# Side-chain swaps in a minibinder against a bacterial CoA-binding domain-containing protein

Target sequence: MNVKDSEFKALLEKYKKFSVYGLSPDATKPSHYVPAYMRDHGWDMVGLYPKTHESGGFKIYNTLAEVPAEYRKFVDVFRSSDRIDEVVDEALAAGGVEVLWLQLGITNPEAEARAEKAGIKVVSNRCLIIEHKKNF

Starting minibinder: SNFAGMSPKQIFQRLLDIYIKHPDLSEARRLLKELRKFRERVEREAAAGEASEEDEEEALDDQEMAMAERIYKEVEEEVRRAQ

Backbone model:
């Protein structure tokens, strides 16, 4: 990742609108309750999921290209590490992605490097709840 | 007890809740221990060909387990700093 932990507060203050890649309808999953936590603390979250759903009252899109540009800048990622190449491919194709945040337990050094080379800021293996609590 | 009747996902939610609201190292350690025990049991049973579909479905995946482990470390650090 090409972002230092000391920079996380500034990053989260700059971007207040997130798209959540893999926002699950299952409220017991981190991919649902982490976005819900951030929304409760003043961030505006929309979701990406293969099938549209209404769980948690989130607006859900099926592809990153369908996400409004203002939400596409910061992508919060809940996909397994072996699928991050697909996420990076989609981010580059859609355009306008400035930050990829890979949640805790998710890393893919080669895919991360591709995004970084394209000018995207990458955070990996970090939980938004933890970093919010530590910085705010 | 509350832990005896809770699914792994409910135990994890409790661990997260104490981290967010009021860190409690003793409680966090107890909750993490239960999550590890459940996962170890399912892994052992799967290796023996005896794992139930329900238990495999309820078990935390690798990401959830990594998150539980990290939250415990964060609770531990917060308590240590307060001393």
């Amino acid at each position: 990742m090409n972002v230092k932990d000391s920079e996380f507060k500034a990053l989260l203050e700059k971007y207040k609108k997130f798209s959540v890649y893999g926002l699950s309808p299952d409220a017991t999953k981190p991919s649902h309750y982490v976005p819900a936590y951030m929304r409760d603390h003043g961030w505006d979250m929309v979701g990406l999921y293969p099938k549209t759903h209404e769980s948690g009252g989130f607006k859900i899109y099926n592809t990153l290209a369908e996400v409004p540009a203002e939400y596409r800048k910061f992508v919060d990622v809940f996909r397994s590490s072996d699928r991050i190449d697909e996420v990076v491919d989609e981010a580059l194709a859609a355009g306008g992605v400035e930050v990829l945040w890979l949640q805790l337990g998710i890393t893919n050094p080669e895919a991360e490097a591709r995004a970084e080379k394209a000018g995207i800021k990458v955070v990996s293996n970090r939980c938004l709840i933890i970093e919010h609590k530590k910085n705010f | 007890s509350n832990f005896a009747g809770m699914s792994p996902k409910q135990i994890f939610q409790r661990l997260l809740d104490i981290y967010i609201k009021h860190p409690d190292l003793s409680e966090a350690r107890r909750l993490l221990k239960e999550l590890r025990k459940f996962r170890e049991r399912v892994e052992r049973e799967a290796a023996a060909g005896e794992a139930s579909e329900e238990d495999e479905e309820e078990a935390l995946d690798d990401q959830e387990m990594a998150m539980a482990e990290r939250i415990y470390k964060e609770v531990e650090e917060e308590v240590r700093r307060a001393q």

The target was a bacterial CoA-binding domain-containing protein, or possibly one domain of it. The site combined a helical patch at target P30, Y33, V34 and Y37, loops around L104 and C127, and a helical stretch carrying I129 and I130. This largely nonpolar surface was bordered by the target's positively charged K29, R126, K133 and K134.

The 83-residue binder met the site with helices 1 and 4 and served as the first working design. All structures and binding changes described here were computed, and none was measured.

## 1. K9D/M67F

K9D/M67F gave weaker computed binding. On binder helix 1, K9 had sat near the similarly charged target K29, whereas D9 formed a salt bridge with it and a hydrogen bond to target T28. On helix 4, F67 kept methionine's contacts with target P30, L104 and C127 and added V34.

Binder Q13 and E64 also gained polar contacts, while binder R70 lost touch with target I130. These mostly favorable-looking changes did not explain the decline.

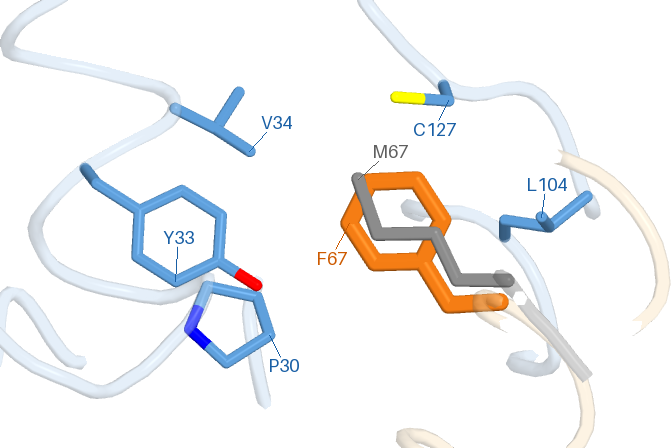
M67F with target P30, Y33, V34, L104 and C127, showing the old side chain in gray, the new one in orange and target residues in blue. Only one of the repeated predictions is pictured each time, with dashes for its possible hydrogen bonds; only those that persist from model to model count as bonds in the text.

## 2. I20V/R70F

I20V/R70F was predicted to be highly detrimental relative to the working design. Binder I20, on helix 1, had rested against target Y37 and I129, and binder R70, on helix 4, against target L104 and I130. The new complex could not be modelled reliably. Valine may have been too short for its patch, or the rigid ring a poor substitute for arginine's flexible chain.

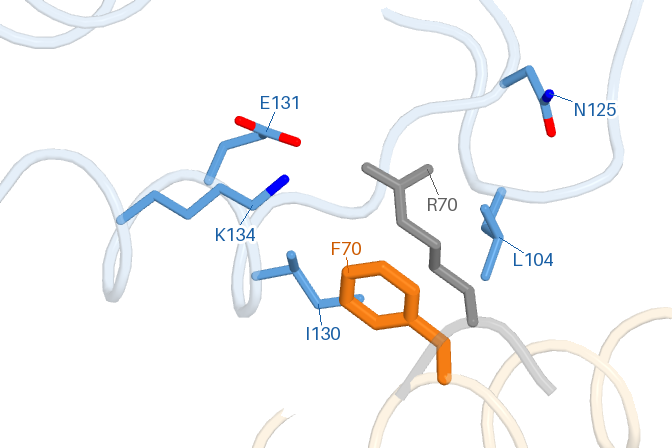
R70F with target L104, I130, E131 and K134.

## 3. Q63E/A82S

Q63E/A82S sharply weakened predicted affinity. On binder helix 4, Q63 had hydrogen-bonded to the backbone of target L104 and touched target I106, but E63 held no lasting contact. Binder position 82 made none before or after. Position 63 was thus the likelier cause, perhaps because a charged carboxylate cannot donate a hydrogen bond as an amide can.

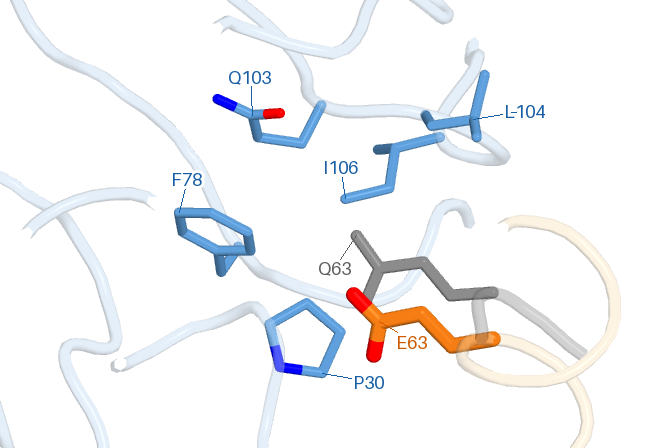
Q63E with target Q103, L104 and I106.

## 4. E64L/E78K

Computed binding for E64L/E78K was far weaker. On binder helix 4, E64 had lain against target P30, and E78 had formed a salt bridge with target K133. The variant's placement was uncertain, but lysine at 78 would be expected to turn that attraction into repulsion. Together, the swaps also removed negative charge facing a lysine-rich rim.

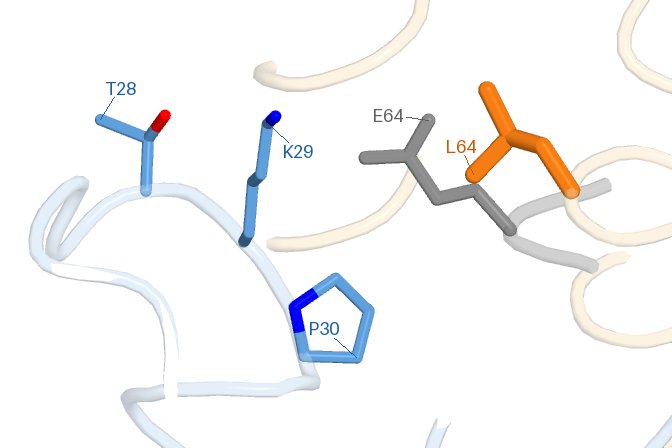
E64L with target T28, K29 and P30.

## 5. Q13L/I20L/M67E

Q13L/I20L/M67E was expected to harm binding severely. On binder helix 1, L13 kept the contact with target Y33, and L20 those with target Y37 and I129. Binder E67 still reached target L104 but lost P30 and C127. Placing a charge on this nonpolar patch was the most plausible cost, although that swap was not tested alone.

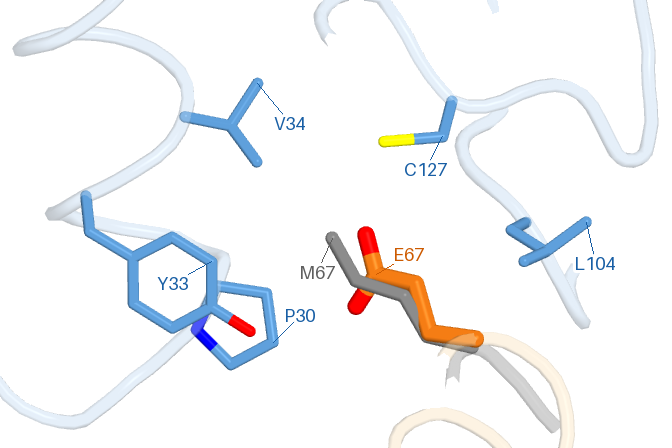
M67E with target P30, L104 and C127.

## 6. R70D/E78Y

R70D/E78Y greatly lowered modelled affinity, and no dependable arrangement emerged. Binder R70 had been near target R126 and K134, so an acid might have seemed a better match. However, aspartate lacks the long aliphatic stem that can cover target L104 and I130, and tyrosine at binder 78 cannot form a salt bridge with target K133. Either loss could have mattered.

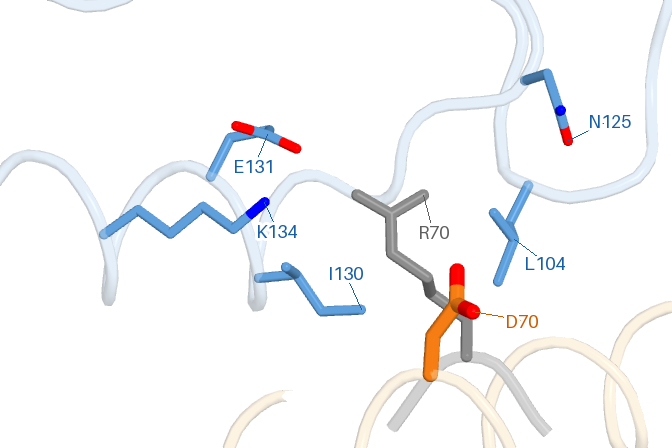
R70D with target L104, I130, E131 and K134.

## 7. Q13N/L16I/I20Y

For Q13N/L16I/I20Y, the calculation gave much weaker binding. The original helix 1 residues had together covered target Y33, Y37 and I129. With the new binding geometry unresolved, any explanation was tentative: asparagine and β-branched isoleucine favor helices less than the residues they replaced, and tyrosine may have crowded the space at binder 20.

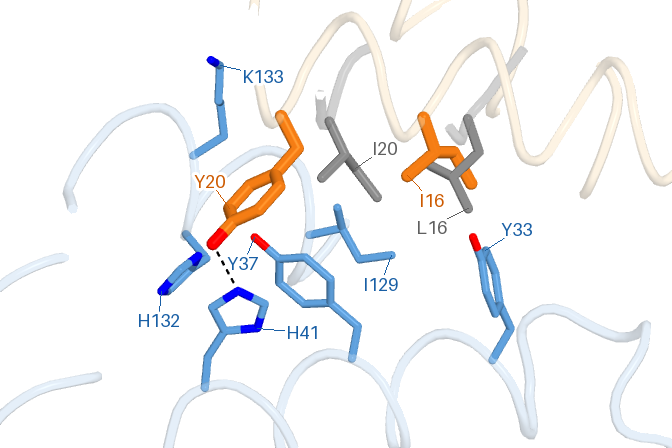
I20Y and L16I with target Y33, Y37, I129 and K133.

## 8. D17R/M67F/E74L

D17R/M67F/E74L was predicted to be strongly unfavorable, and its contacts could not be assigned with confidence. Binder D17, on helix 1, had had no regular partner, whereas E74, on helix 4, had touched target I130 and paired with target K134. Leucine could not keep that salt bridge. M67F, facing target P30 and L104, again appeared in a poorer design, though its own share remained unknown.

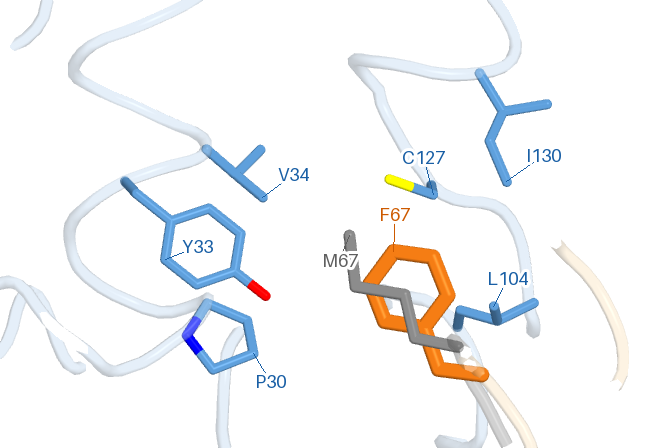
M67F with target P30, V34, L104, C127 and I130.

## 9. A66L/I71L/E74D

A66L/I71L/E74D cut predicted affinity steeply and left the binder's position in doubt. On helix 4, binder A66 had only grazed target L104 and G105, and binder I71 had brushed target I130. Leucine may have been too bulky beside the target loop, or the shorter D74 may have fallen short of target K134 despite keeping its charge.

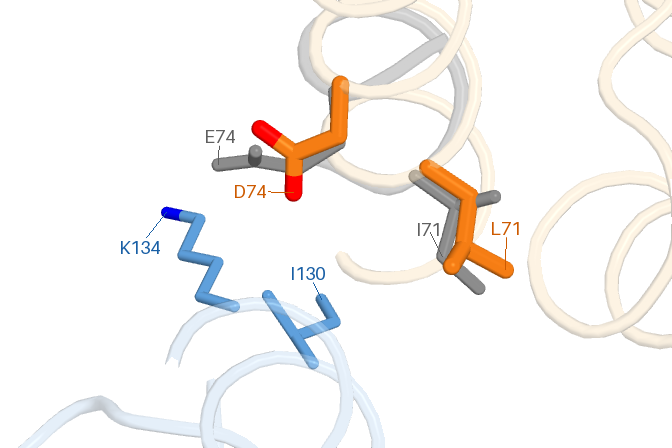
E74D and I71L with target I130 and K134.

## 10. F12I/E64L/R70K

Binding computed for F12I/E64L/R70K was much weaker. On binder helix 1, F12 had leaned on target Y33, which I12 scarcely reached. Binder L64 lost target P30, and binder K70 kept target L104 but lost I130. Although binder K9 now touched target K29, the salt bridge from binder E78 to target K133 disappeared. The decline probably reflected this general thinning of the interface.

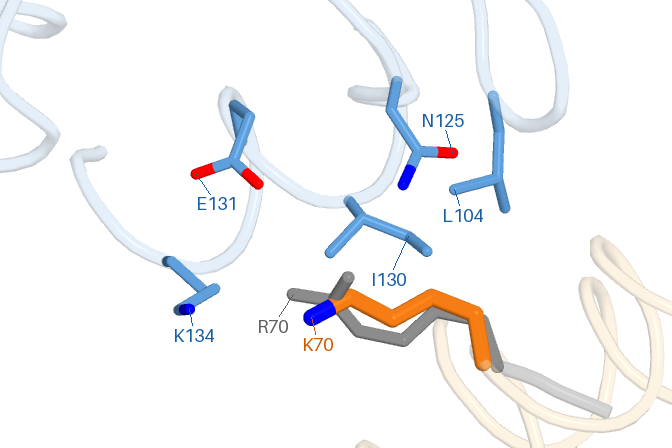
R70K with target L104, I130, E131 and K134.

## 11. Q63H/E64I/R70P

Q63H/E64I/R70P was modelled as very damaging to binding, with no trustworthy complex to inspect. The replaced residues had engaged target P30, L104, I106 and I130. Proline lacks the backbone NH needed for helical hydrogen bonding, so it may have distorted binder helix 4, on top of any cost from the other swaps.

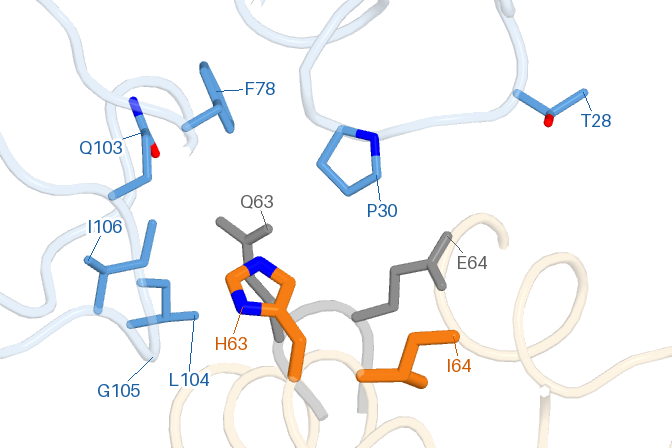
Q63H and E64I with target P30, L104, G105 and I106.

## 12. Q63N/E78M

Q63N/E78M greatly reduced expected affinity. The shorter binder N63 lost the hydrogen bond to the target L104 backbone and only skimmed that loop. Binder M78 lay against target K133 without the former salt bridge, while the backbone of binder I20 gained a hydrogen bond to that lysine. Either of the lost polar interactions could have contributed.

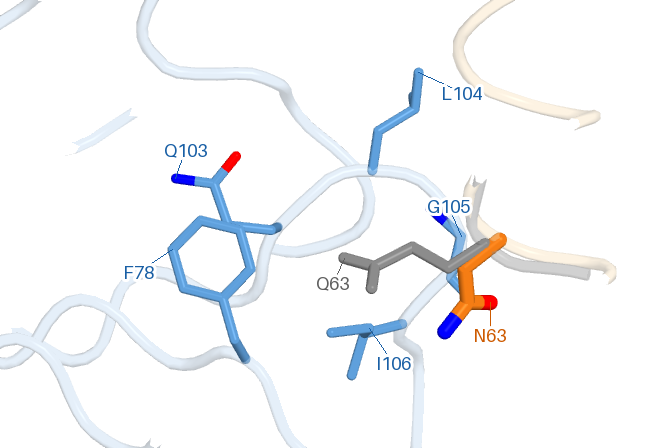
Q63N with target L104, G105 and I106.

## 13. F12W/Q13M/Y19F

F12W/Q13M/Y19F produced far weaker computed binding. On binder helix 1, W12 and M13 still met target Y33, and W12 added a hydrogen bond to it. Binder F19 kept tyrosine's contacts with target I130 and K133, and the binder I20 backbone gained a hydrogen bond to that lysine. Nothing in these contacts accounted for the drop.

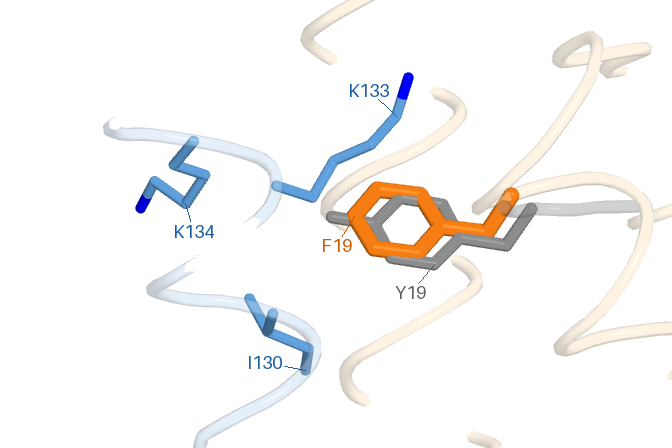
Y19F with target I130, K133 and K134.

## 14. P23E/K37E

P23E/K37E was predicted to be a large setback for binding. Neither binder position, 23 in a loop or 37 on helix 2, held a persistent target contact before or after. Elsewhere, binder H22 gained a hydrogen bond to target K133, and binder M67 reached target Y33. The contacts left the result unexplained, though removing proline might have loosened the loop.

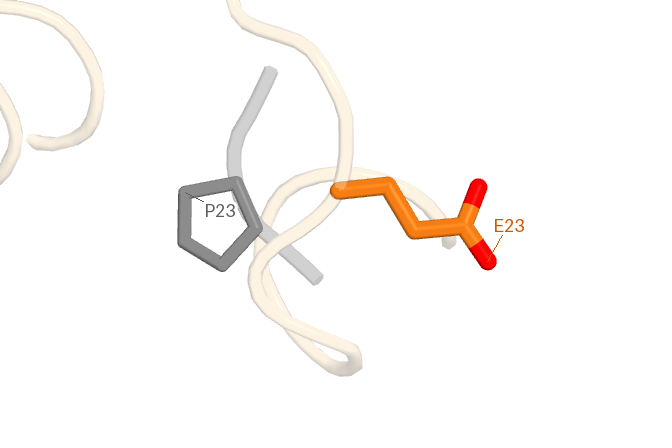
P23E with the old binder laid onto the new pose and no target residue near enough to draw.

## 15. F12L/Q63N

F12L/Q63N improved predicted affinity and became the working design. Binder L12 only brushed target Y33, where phenylalanine had made fuller contact. Binder N63 gave up the backbone hydrogen bond to target L104 and sat lightly against that loop.

These sparser contacts did not explain the gain. Still, Q63N had now appeared in both a better and a much poorer design, suggesting that E78M had been the liability in design 12.

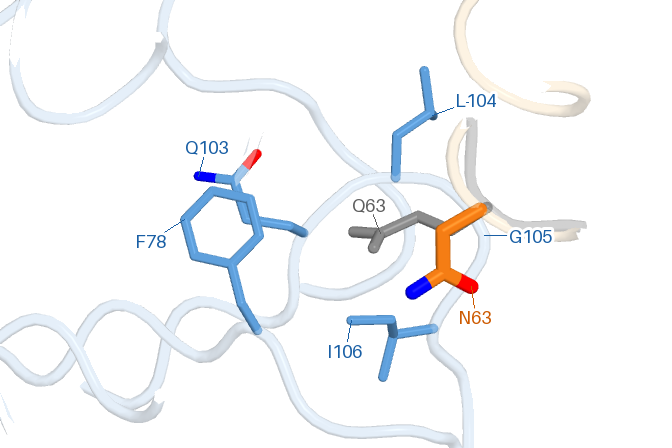
Q63N with target F78, Q103, L104, G105 and I106.

## 16. Q13L/R70Q

Computed binding for Q13L/R70Q was about the same as for the new working design, and the swaps were not kept. Binder L13 stayed against target Y33. In the working design, binder R70 touched target L104 and formed a salt bridge with target E131, but lay near the target's positive R126 and K134. Q70 shed both attraction and repulsion while contacting target L104 and I130, so the effects may have cancelled.

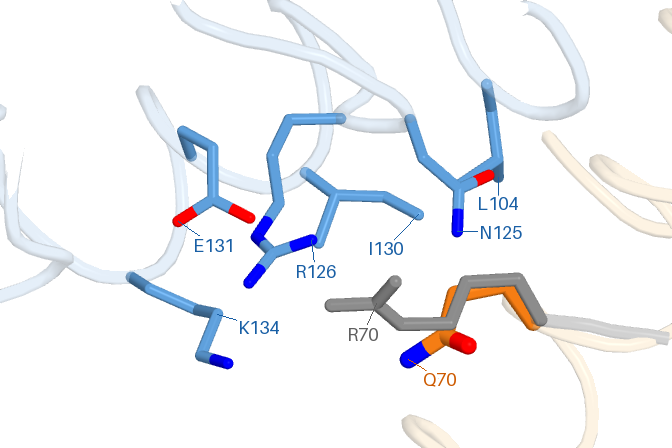
R70Q with target L104, R126, I130, E131 and K134.

## 17. Q13L/I20L/K33E

Q13L/I20L/K33E was predicted to benefit binding and was carried forward. Binder L13 retained target Y33, and binder L20 retained target Y37 and I129, all suitable partners for a nonpolar side chain. Binder position 33, on helix 2, had no stable target contact with either charge.

Across the interface, binder N63 gained a hydrogen bond to the target L104 backbone, and binder A66 settled against the same residue, hinting at a small shift in seating. Both leucines had also been present in design 5, which strengthened the case against M67E there.

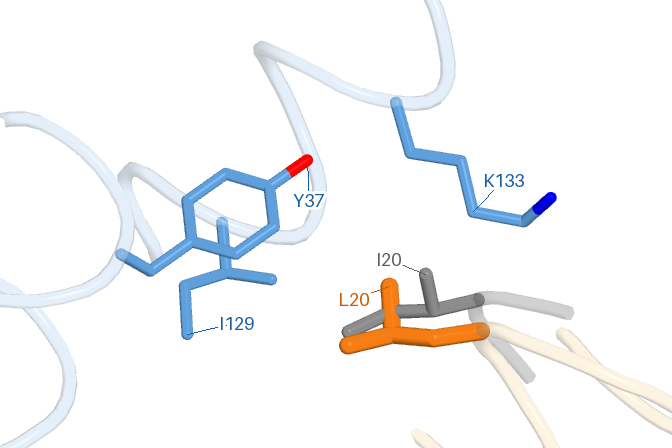
I20L with target Y37, I129 and K133.

## The final design

Design 17 was the best overall, carrying F12L/Q13L/I20L/K33E/Q63N. Its predicted binding was far better than that of the starting design, and its interface was modelled with confidence.

Final sequence: SNFAGMSPKQILLRLLDIYLKHPDLSEARRLLEELRKFRERVEREAAAGEASEEDEEEALDDNEMAMAERIYKEVEEEVRRAQ

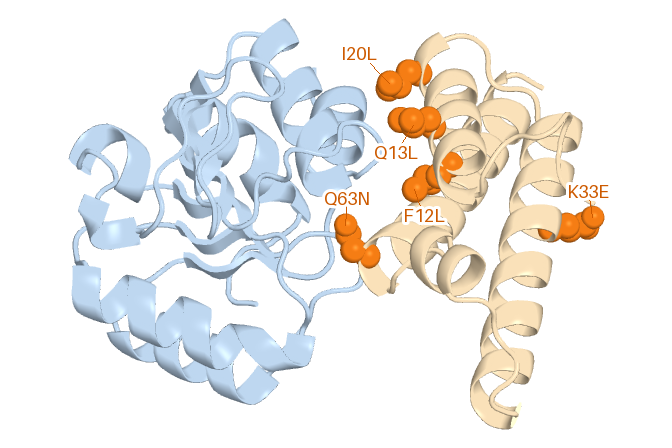
The whole final complex, with the target in pale blue, the binder in pale orange and side chains that differ from the start as orange spheres.

## What this target wants from a binder

On binder helix 1, the predictions favored a nonpolar face, with leucines at 13, 16 and 20 covering target Y33, Y37 and I129, and binder Y19 against target I130 and K133. Binder position 12 did not need an aromatic ring. Because swaps always came in groups, these individual preferences remained inferences.

On helix 4, they favored an amide at binder 63 for the target L104 backbone, a small alanine at 66, and a flexible methionine at 67 against target P30, Y33 and L104. Arginine or glutamine at binder 70 could cover target L104 and I130. Binder glutamates 74 and 78 paired with target K134 and K133, respectively, and binder E64 rested on target P30.

The predictions argued against replacing those glutamates, putting a charge or ring at binder 67, or placing phenylalanine, aspartate, lysine or proline at binder 70, since every design containing such a swap fared worse. Extra hydrogen bonds and salt bridges did not ensure a gain. The favored designs made modest changes at the interface while preserving its nonpolar center and the acidic residues facing the target's lysines.